Reading substitutions in a nanobody against the antiterminator Rof

The target is Rof, a transcriptional antiterminator from a Flavobacteriales bacterium; the sequence shown may be one domain of it: MSDYDPIDCSLYDRYEAAATLRQLVELRLTDGTLRTGRIRDLQVRDKVEWMVLDQTPDIRLDMISEMRILM
The starting binder is a nanobody, a single antibody domain: QVQLVESGGGLVQAGGSLRLSCAASGLTVSTSSMGWFRQAPGKEREFVAAILRSGRTIYADSVKGRFTISRDNSKNTQYLQMNSLKPEDTAVYYCAATLFSSRGSPDGGDYWGQGTQVTVSS

Co-folded model of the target and the binder:
């Protein structure tokens, strides 16, 4: 239960910015999976940080290895 | 019941200035990510400026150095100061807010104002 470390503030800021700018993003997860969508929310649940994309399910912020802005 | 109400638009000569205001209710500007978008006739709505919850500001390249976004927490209002206006800045300008359920609101989401017209004549 205590194996989550919050992501760096500057990385969190990039996610907040992408949501605020209404940008379409492509996320690469640490398992190599790709997800595409617009960020609808950033949440903290039981000290774990989550991203809500258009697509389900929600994504732990520490499982995102890369974000690209799509146009 | 979030409401965003823009004001301050109008007709101005090229090179002139305008200040847009966006008065908010149902949300707190200081704990929201706020922004401005614009839409010219026949074009897609485009990003103009944002001020994040941290206070960091972000601008579209086309307005950098000419536009300044700010907020006044005591009035629950954000502003867009537009200087050195060009005819290509002519558009309907929309106030936008993004609420995140992590800290400020149980109702995360995207919110828009009704828009205010800015017309820049040569």

Everything below, structures and outcomes alike, is computed by a structural model, so read each effect as likely but not verified by experiment. Residues are counted straight along each chain, not by an antibody numbering scheme.

What happens if two side chains in the binder's third binding loop, CDR3, grow without changing character? Take the starting design as the template, to be replaced whenever a variant improves on it, and make L99F and D110E together. Leu99 only grazes the target's Asp41, while Asp110 lies against the target's Arg22 and forms salt bridges with Arg22 and Arg40. The variant is about as likely to bind as the template, by the model, so the template stays. Phe99 still only grazes Asp41, and Glu110 keeps both salt bridges, probably because it carries the same negative charge.

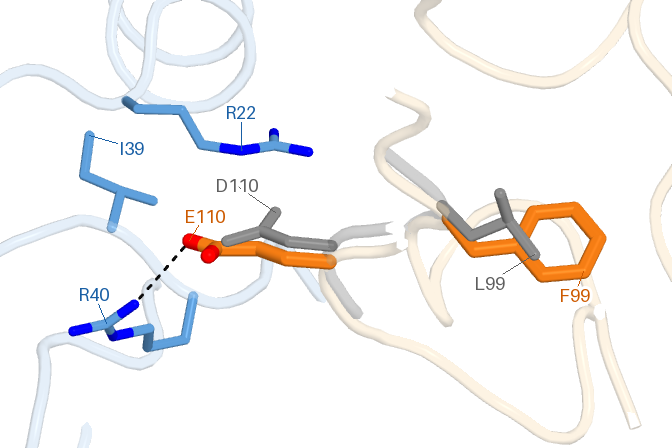
Close-up of D110E and L99F, with the old side chains gray, the new ones orange and the target's Arg22, Ile39 and Arg40 blue. Each close-up shows one of several predicted models, with close polar atoms joined by dashes; the description keeps to bonds found in a majority of the models.

Can CDR3 take two lysines, A97K and S101K? Ala97 makes a backbone hydrogen bond to the target's Arg22. Ser101 bonds to Asp41 through its backbone, and its side chain reaches Asp41 and Gln43 on a target strand. This variant is much less likely to bind, by the model, and the template stands. The model does not place either lysine reliably, so there are no new contacts to read. Two long, charged side chains may simply be too much for this close-fitting loop, but the pair cannot tell us which one matters more.

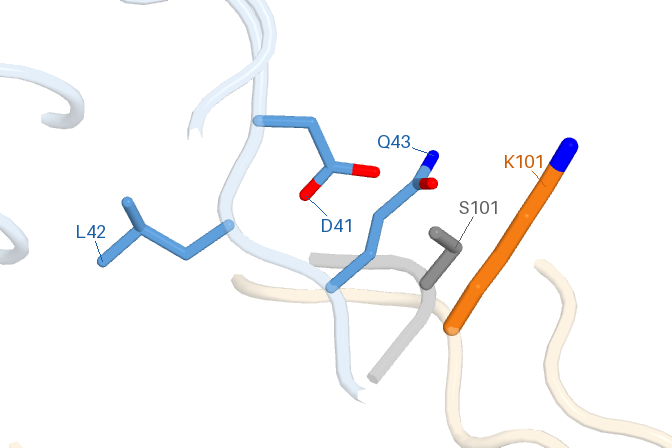
Close-up of S101K beside the target's Asp41, Leu42 and Gln43.

Now move to the first loop, CDR1. Would S33Y find more to hold? Ser33 sits against the target's first helix, hydrogen-bonded to Glu16 and Thr20 and touching Thr20. The answer is a variant much less likely to bind, by the model; Ser33 remains in the template. No dependable position emerges for Tyr33. A plausible reason is size: a large ring has to go where a small side chain fitted closely.

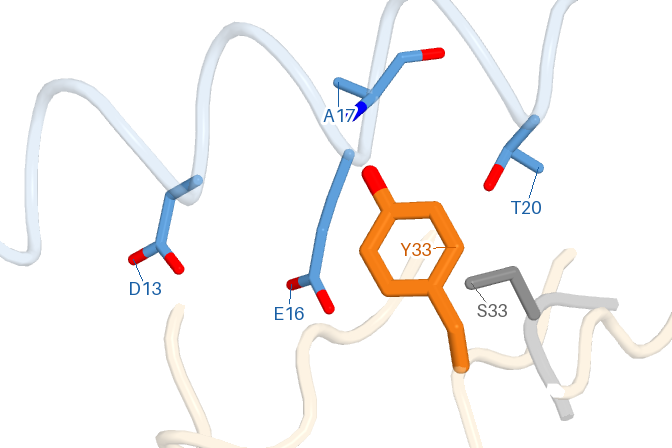
Close-up of S33Y beside the target's Asp13, Glu16, Ala17 and Thr20.

Return to position 110. What if the charge goes altogether and a ring takes its place, as in D110F? Asp110 has salt bridges to the target's Arg22 and Arg40 to lose. Yet the variant is more likely to bind, by the model, and D110F is carried forward in a new template. Phe110 lies against Arg22, Ile39 and Arg40. The broad aromatic face probably makes up for the lost charge pairing by covering more of these side chains.

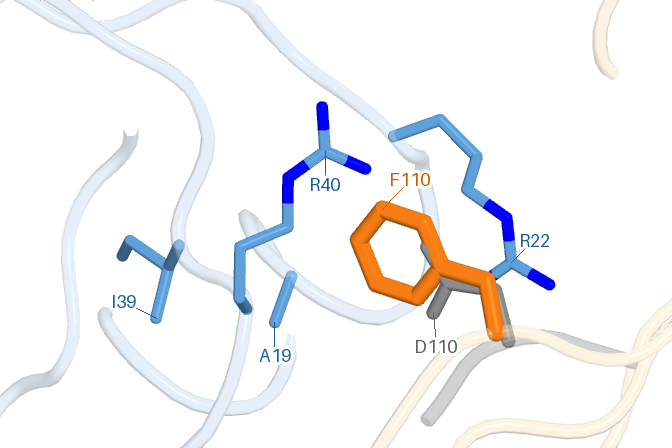
Close-up of D110F beside the target's Ala19, Arg22, Ile39 and Arg40.

How much does an arginine in the second loop, CDR2, contribute? Consider R53V joined by A96F in CDR3. Arg53 pairs with the target's Glu16 through a salt bridge and a backbone hydrogen bond, and also bonds to Tyr12; Ala96 just brushes Arg22. With both substitutions the design is less likely to bind, by the model, so neither is kept. Val53 has only a slight touch on Glu16, and Phe96 rests on Thr20. Elsewhere, Phe37 loses Leu21 and Arg22, and Ala97 loses its backbone bond to Arg22. Valine cannot replace arginine's charge, which may explain part of the drop, but the share due to Phe96 is unknown.

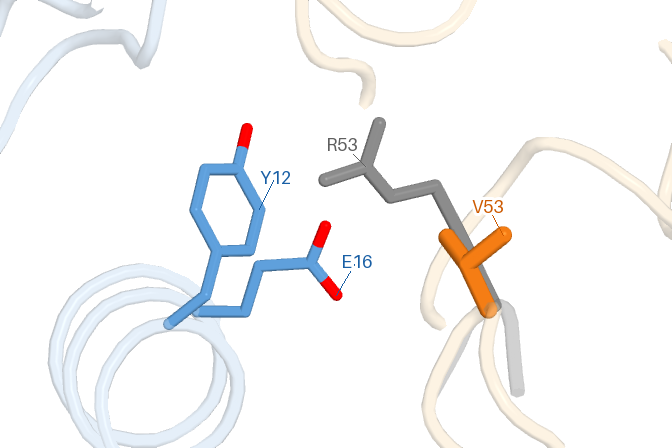
Close-up of R53V beside the target's Tyr12 and Glu16.

Are small changes in CDR3 always small in effect? Try T98S with S102P. The Thr98 side chain hydrogen-bonds to the target's Arg22. Ser102 pairs backbone to backbone with Leu42, adds a side-chain bond to that residue's backbone, and touches Gln43. The variant is much less likely to bind, by the model, and the template is unchanged. Ser98 now just meets Thr20, and Pro102 has only a light touch on Gln43. Phe100 loses Leu42, and Ser101 loses its hydrogen bond to Asp41 and its contact with Gln43; a new salt bridge from the binder's Arg103 to the target's Asp58 does not compensate. Proline lacks the backbone N-H that other residues can use for hydrogen bonding, a likely contributor, though T98S is not cleared.

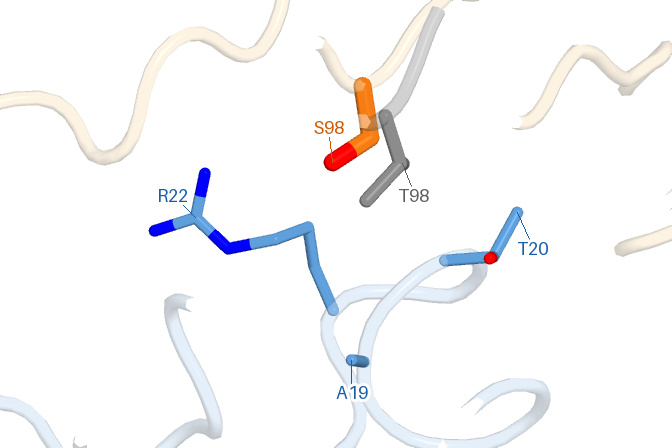
Close-up of T98S beside the target's Ala19, Thr20 and Arg22.

What, then, if position 102 receives a greasy side chain that leaves the backbone free, S102L? The serine's contacts are those just described. The variant is about as likely to bind as the template, by the model, and Ser102 stays. Leu102 keeps the backbone pairing with Leu42 and spreads over Tyr12, Leu42, Gln43, Val44 and Glu49. That extra contact perhaps only balances the loss of serine's own hydrogen bond.

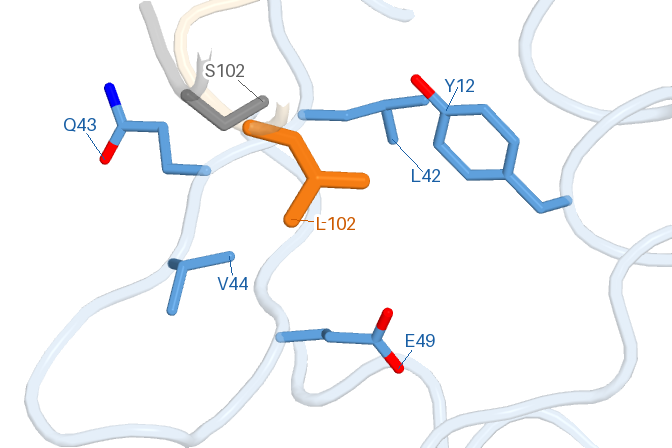
Close-up of S102L beside the target's Tyr12, Leu42, Gln43, Val44 and Glu49.

Thr98 bonds to a positively charged arginine, the target's Arg22. Would a negative charge, T98D, do better? By the model it is much less likely to bind, and Thr98 is retained. The new aspartate has no trustworthy placement. A charged group pays a high price for leaving water, and that may outweigh any attraction to Arg22.

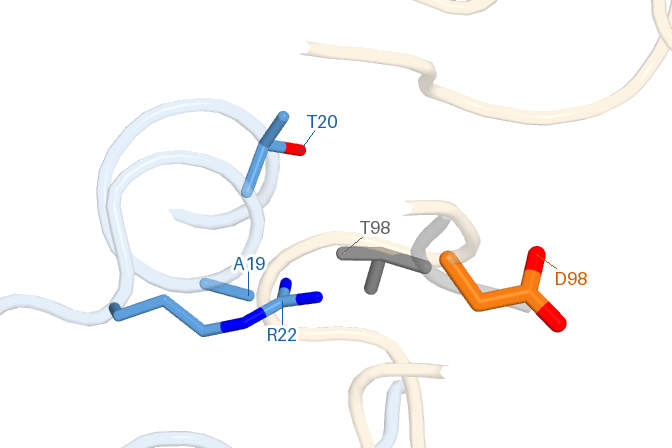
Close-up of T98D, laid onto the earlier design's pose, beside the target's Ala19, Thr20 and Arg22.

Does the same idea work one residue earlier, with A97D? Ala97 meets the target's Arg22 through a backbone hydrogen bond, not its side chain. Here too the variant is much less likely to bind, by the model, leaving the template as it was. Asp97 cannot be positioned with confidence. Since an opposite charge near Arg22 does not help, the likelier requirement is a side chain as small as alanine's.

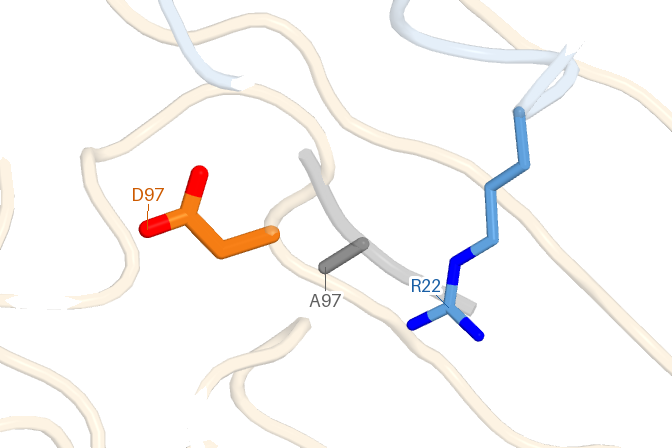
Close-up of A97D beside the target's Arg22.

In CDR2, Arg56 forms a salt bridge with the target's Asp13. Is that charge needed, or will R56S serve? The variant is about as likely to bind, by the model, and Arg56 stays in the template. Ser56 hydrogen-bonds to Asp13, Ser54 gains a bond to it too, and Leu52 moves against it, while Ser101 loses touch with Gln43. Polar contacts can apparently stand in for the charge pair here.

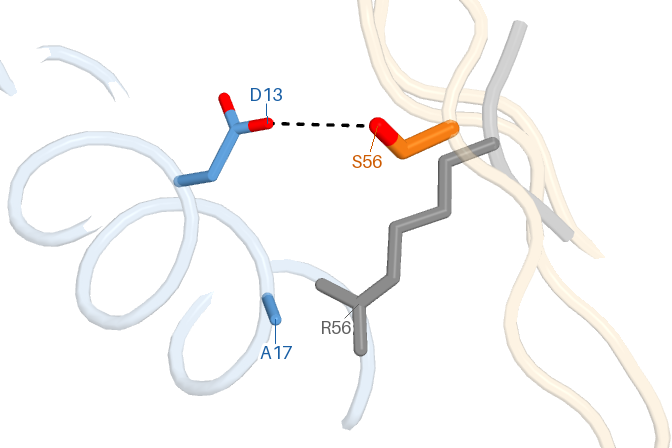
Close-up of R56S beside the target's Asp13 and Ala17.

What of I58Y in CDR2, together with G104D in CDR3? Ile58 lies against the target's Ala17 and Leu21; Gly104 has no steady contact with the target. This double variant is more likely to bind, by the model, so both substitutions join D110F in the template. Tyr58 touches Ala17 but no longer Leu21, and Asp104 still makes no steady contact. The listed contacts therefore do not explain the gain, nor do they show which substitution brings it.

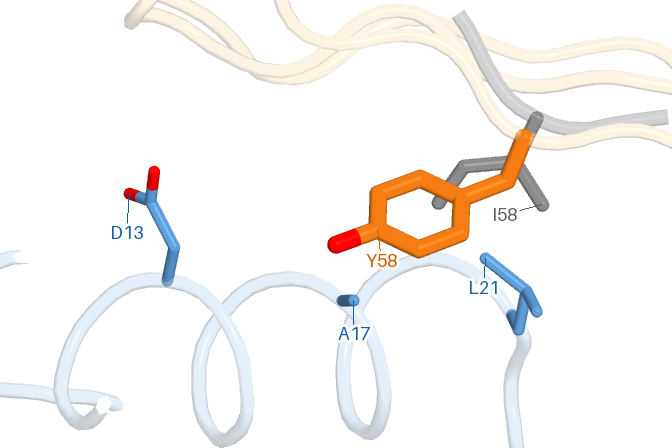
Close-up of I58Y beside the target's Asp13, Ala17 and Leu21.

Does Thr98 need its hydrogen bond to the target's Arg22? T98V removes it, alongside S32A in CDR1, where Ser32 has no steady target contact. The result is about as likely to bind, by the model, and the template holds. Val98 sits against Thr20, which Phe110 now touches as well, although Phe110 leaves Arg40, Leu52 leaves Thr20 and Ala97 loses its backbone bond. An uncharged side chain of similar size seems acceptable at 98, even without the bond.

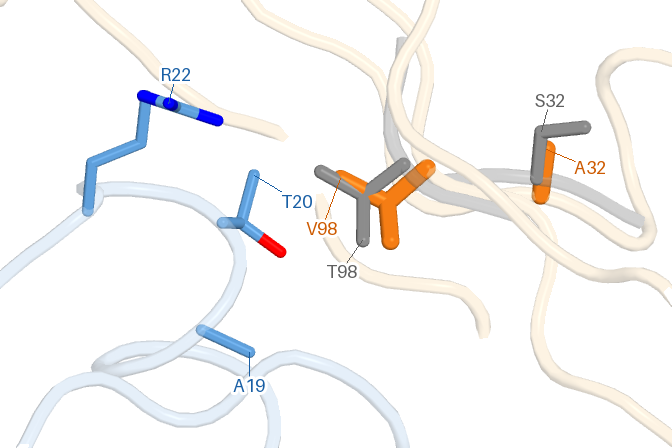
Close-up of T98V and S32A beside the target's Ala19, Thr20 and Arg22.

Can leucine replace two larger hydrophobic residues, M34L in CDR1 and F100L in CDR3? Met34 only grazes the target's Thr20, whereas Phe100 covers Glu16, Ala19, Asp41 and Leu42, bridging helix and strand. The variant is much less likely to bind, by the model, and both originals stay. Leu34 grazes Thr20 as before; Leu100 keeps its neighbors except Ala19. Losing the broad ring at 100 is a reasonable suspect, but the two substitutions were not separated.

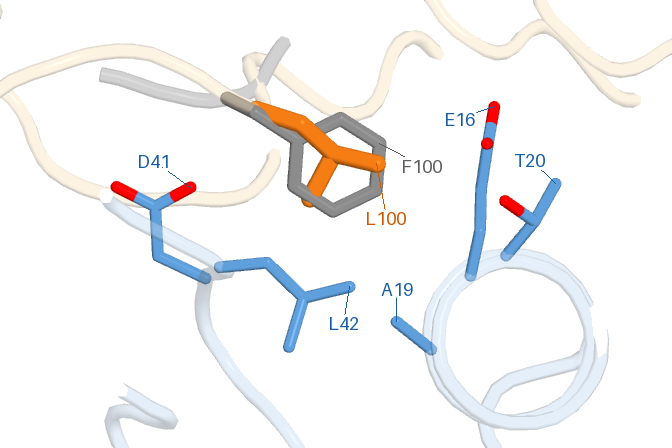
Close-up of F100L beside the target's Glu16, Ala19, Thr20, Asp41 and Leu42.

What does one more carbon do in a part of CDR3 that has no steady target contact, as in D107E? The variant is about as likely to bind, by the model, so Asp107 remains. Glu107 also finds no steady contact, and its charge is the same, which fits the lack of effect.

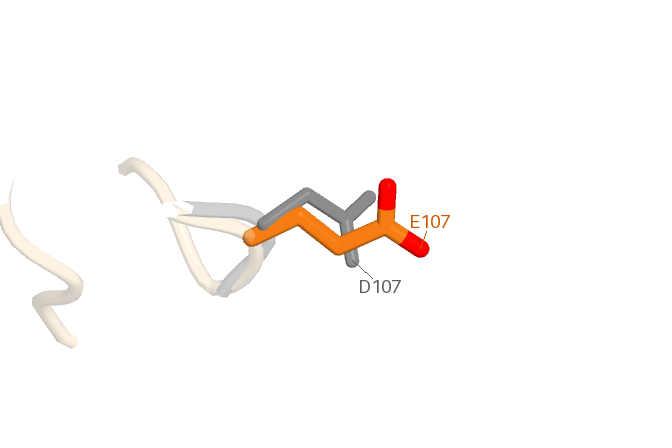
Close-up of D107E, with no target residue near enough to be drawn.

And if a charge is added away from the target, as with T31D in CDR1? Thr31 has no steady target contact. Binding is about as likely as before, by the model, and the template does not change. Asp31 touches nothing on the target steadily either, so the new charge probably has little nearby to act on.

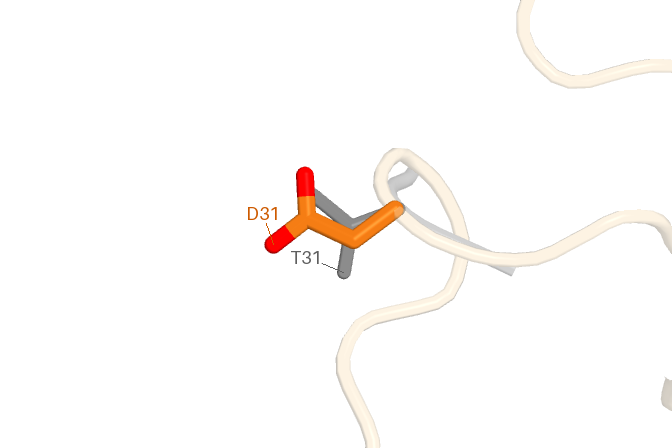
Close-up of T31D, with no target residue near enough to be drawn.

Position 110 has held acids and a ring. Could a neutral polar residue, F110N, also work? Phe110 in the template lies against the target's Arg22 and Arg40. The variant is much less likely to bind, by the model, and Phe110 is kept. Asn110 touches and hydrogen-bonds to Arg22 but loses Arg40. Asparagine offers neither an acid's charge nor a ring's broad surface, a likely reason for the drop.

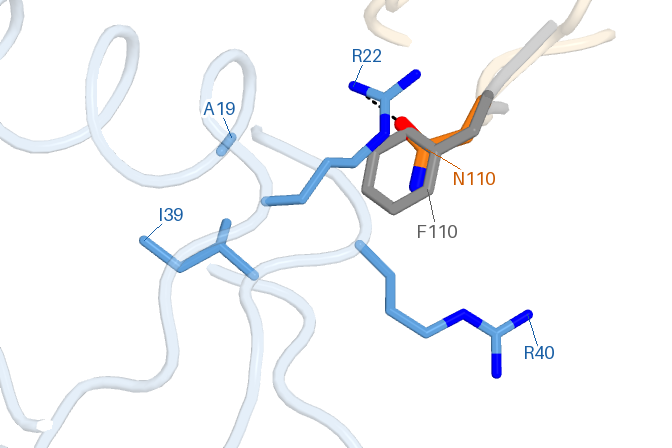
Close-up of F110N beside the target's Ala19, Arg22, Ile39 and Arg40.

Would filling space help at the base of CDR2, with A50I? Ala50 just reaches the target's Thr20 and Leu21. The variant is about as likely to bind, by the model, and Ala50 stays. Ile50 gains firm contact with Ala17, Thr20 and Leu21, but Phe37 loses Arg22, Leu52 loses Thr20 and Ala97 loses its backbone bond to Arg22. The added bulk may gain locally what it costs nearby.

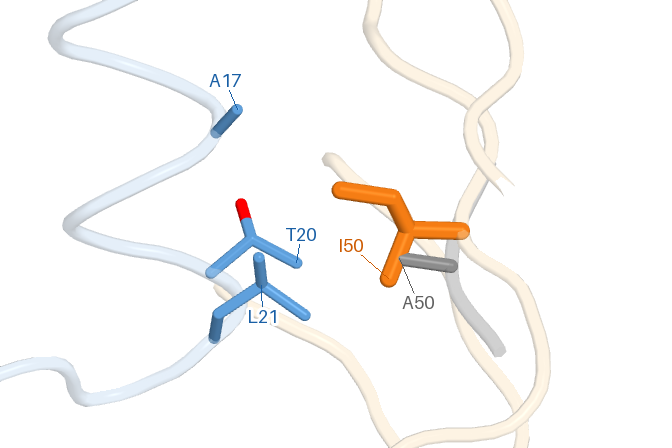
Close-up of A50I beside the target's Ala17, Thr20 and Leu21.

Finally, can S33R and A97Q bring longer polar side chains to the target's helix and Arg22? Ser33 still bonds to Glu16 and Thr20, and Ala97 to Arg22 through its backbone. The pair is much less likely to bind, by the model, and is not adopted. Neither new side chain has a reliable position. Both are much larger than what they replace, which may be the difficulty, though their effects cannot be divided.

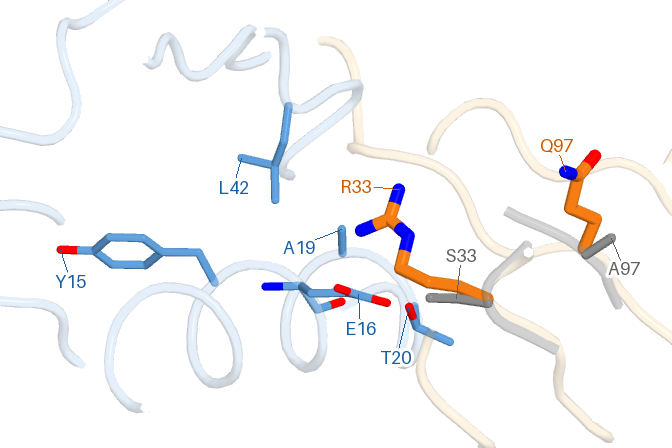
Close-up of S33R and A97Q, laid onto the earlier design's pose, beside the target's Tyr15, Glu16, Ala19, Thr20 and Leu42.

The best design is thus the template carrying D110F, I58Y and G104D, more likely to bind than the starting design, by the model, with a moderately confident predicted interface: QVQLVESGGGLVQAGGSLRLSCAASGLTVSTSSMGWFRQAPGKEREFVAAILRSGRTYYADSVKGRFTISRDNSKNTQYLQMNSLKPEDTAVYYCAATLFSSRDSPDGGFYWGQGTQVTVSS

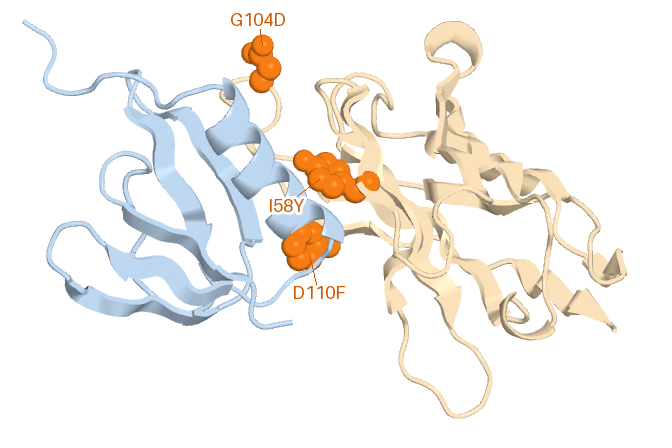
The whole final complex, with the target pale blue, the binder pale orange and the side chains that differ from the start shown as orange spheres.

What does this target want from a binder? The predictions favor a close fit against the helix from Tyr12 to Leu21, joined to contacts with Arg22 and the strand from Arg40 to Gln43. At 110, they favor phenylalanine over the arginines; an acid is a workable second choice, and asparagine is best avoided. At 33 and 97, keep serine and alanine: every larger replacement fared much worse, with S33Y and A97D doing so alone. At 98, threonine suits and valine appears tolerated, but aspartate does not. Keep Phe100 to span helix and strand, and Arg53 to pair with Glu16, remembering that both were tested only in company. Ser101 reaches Asp41 and Gln43, and lysine there is doubtful for the same reason. At 102, serine or leucine will do, while proline is suspect. Tyr58 and Asp104 are favored as a pair, without a clear reason. Positions 31, 50, 56 and 107 tolerated the single changes tried, so they offer some freedom but no predicted gain so far.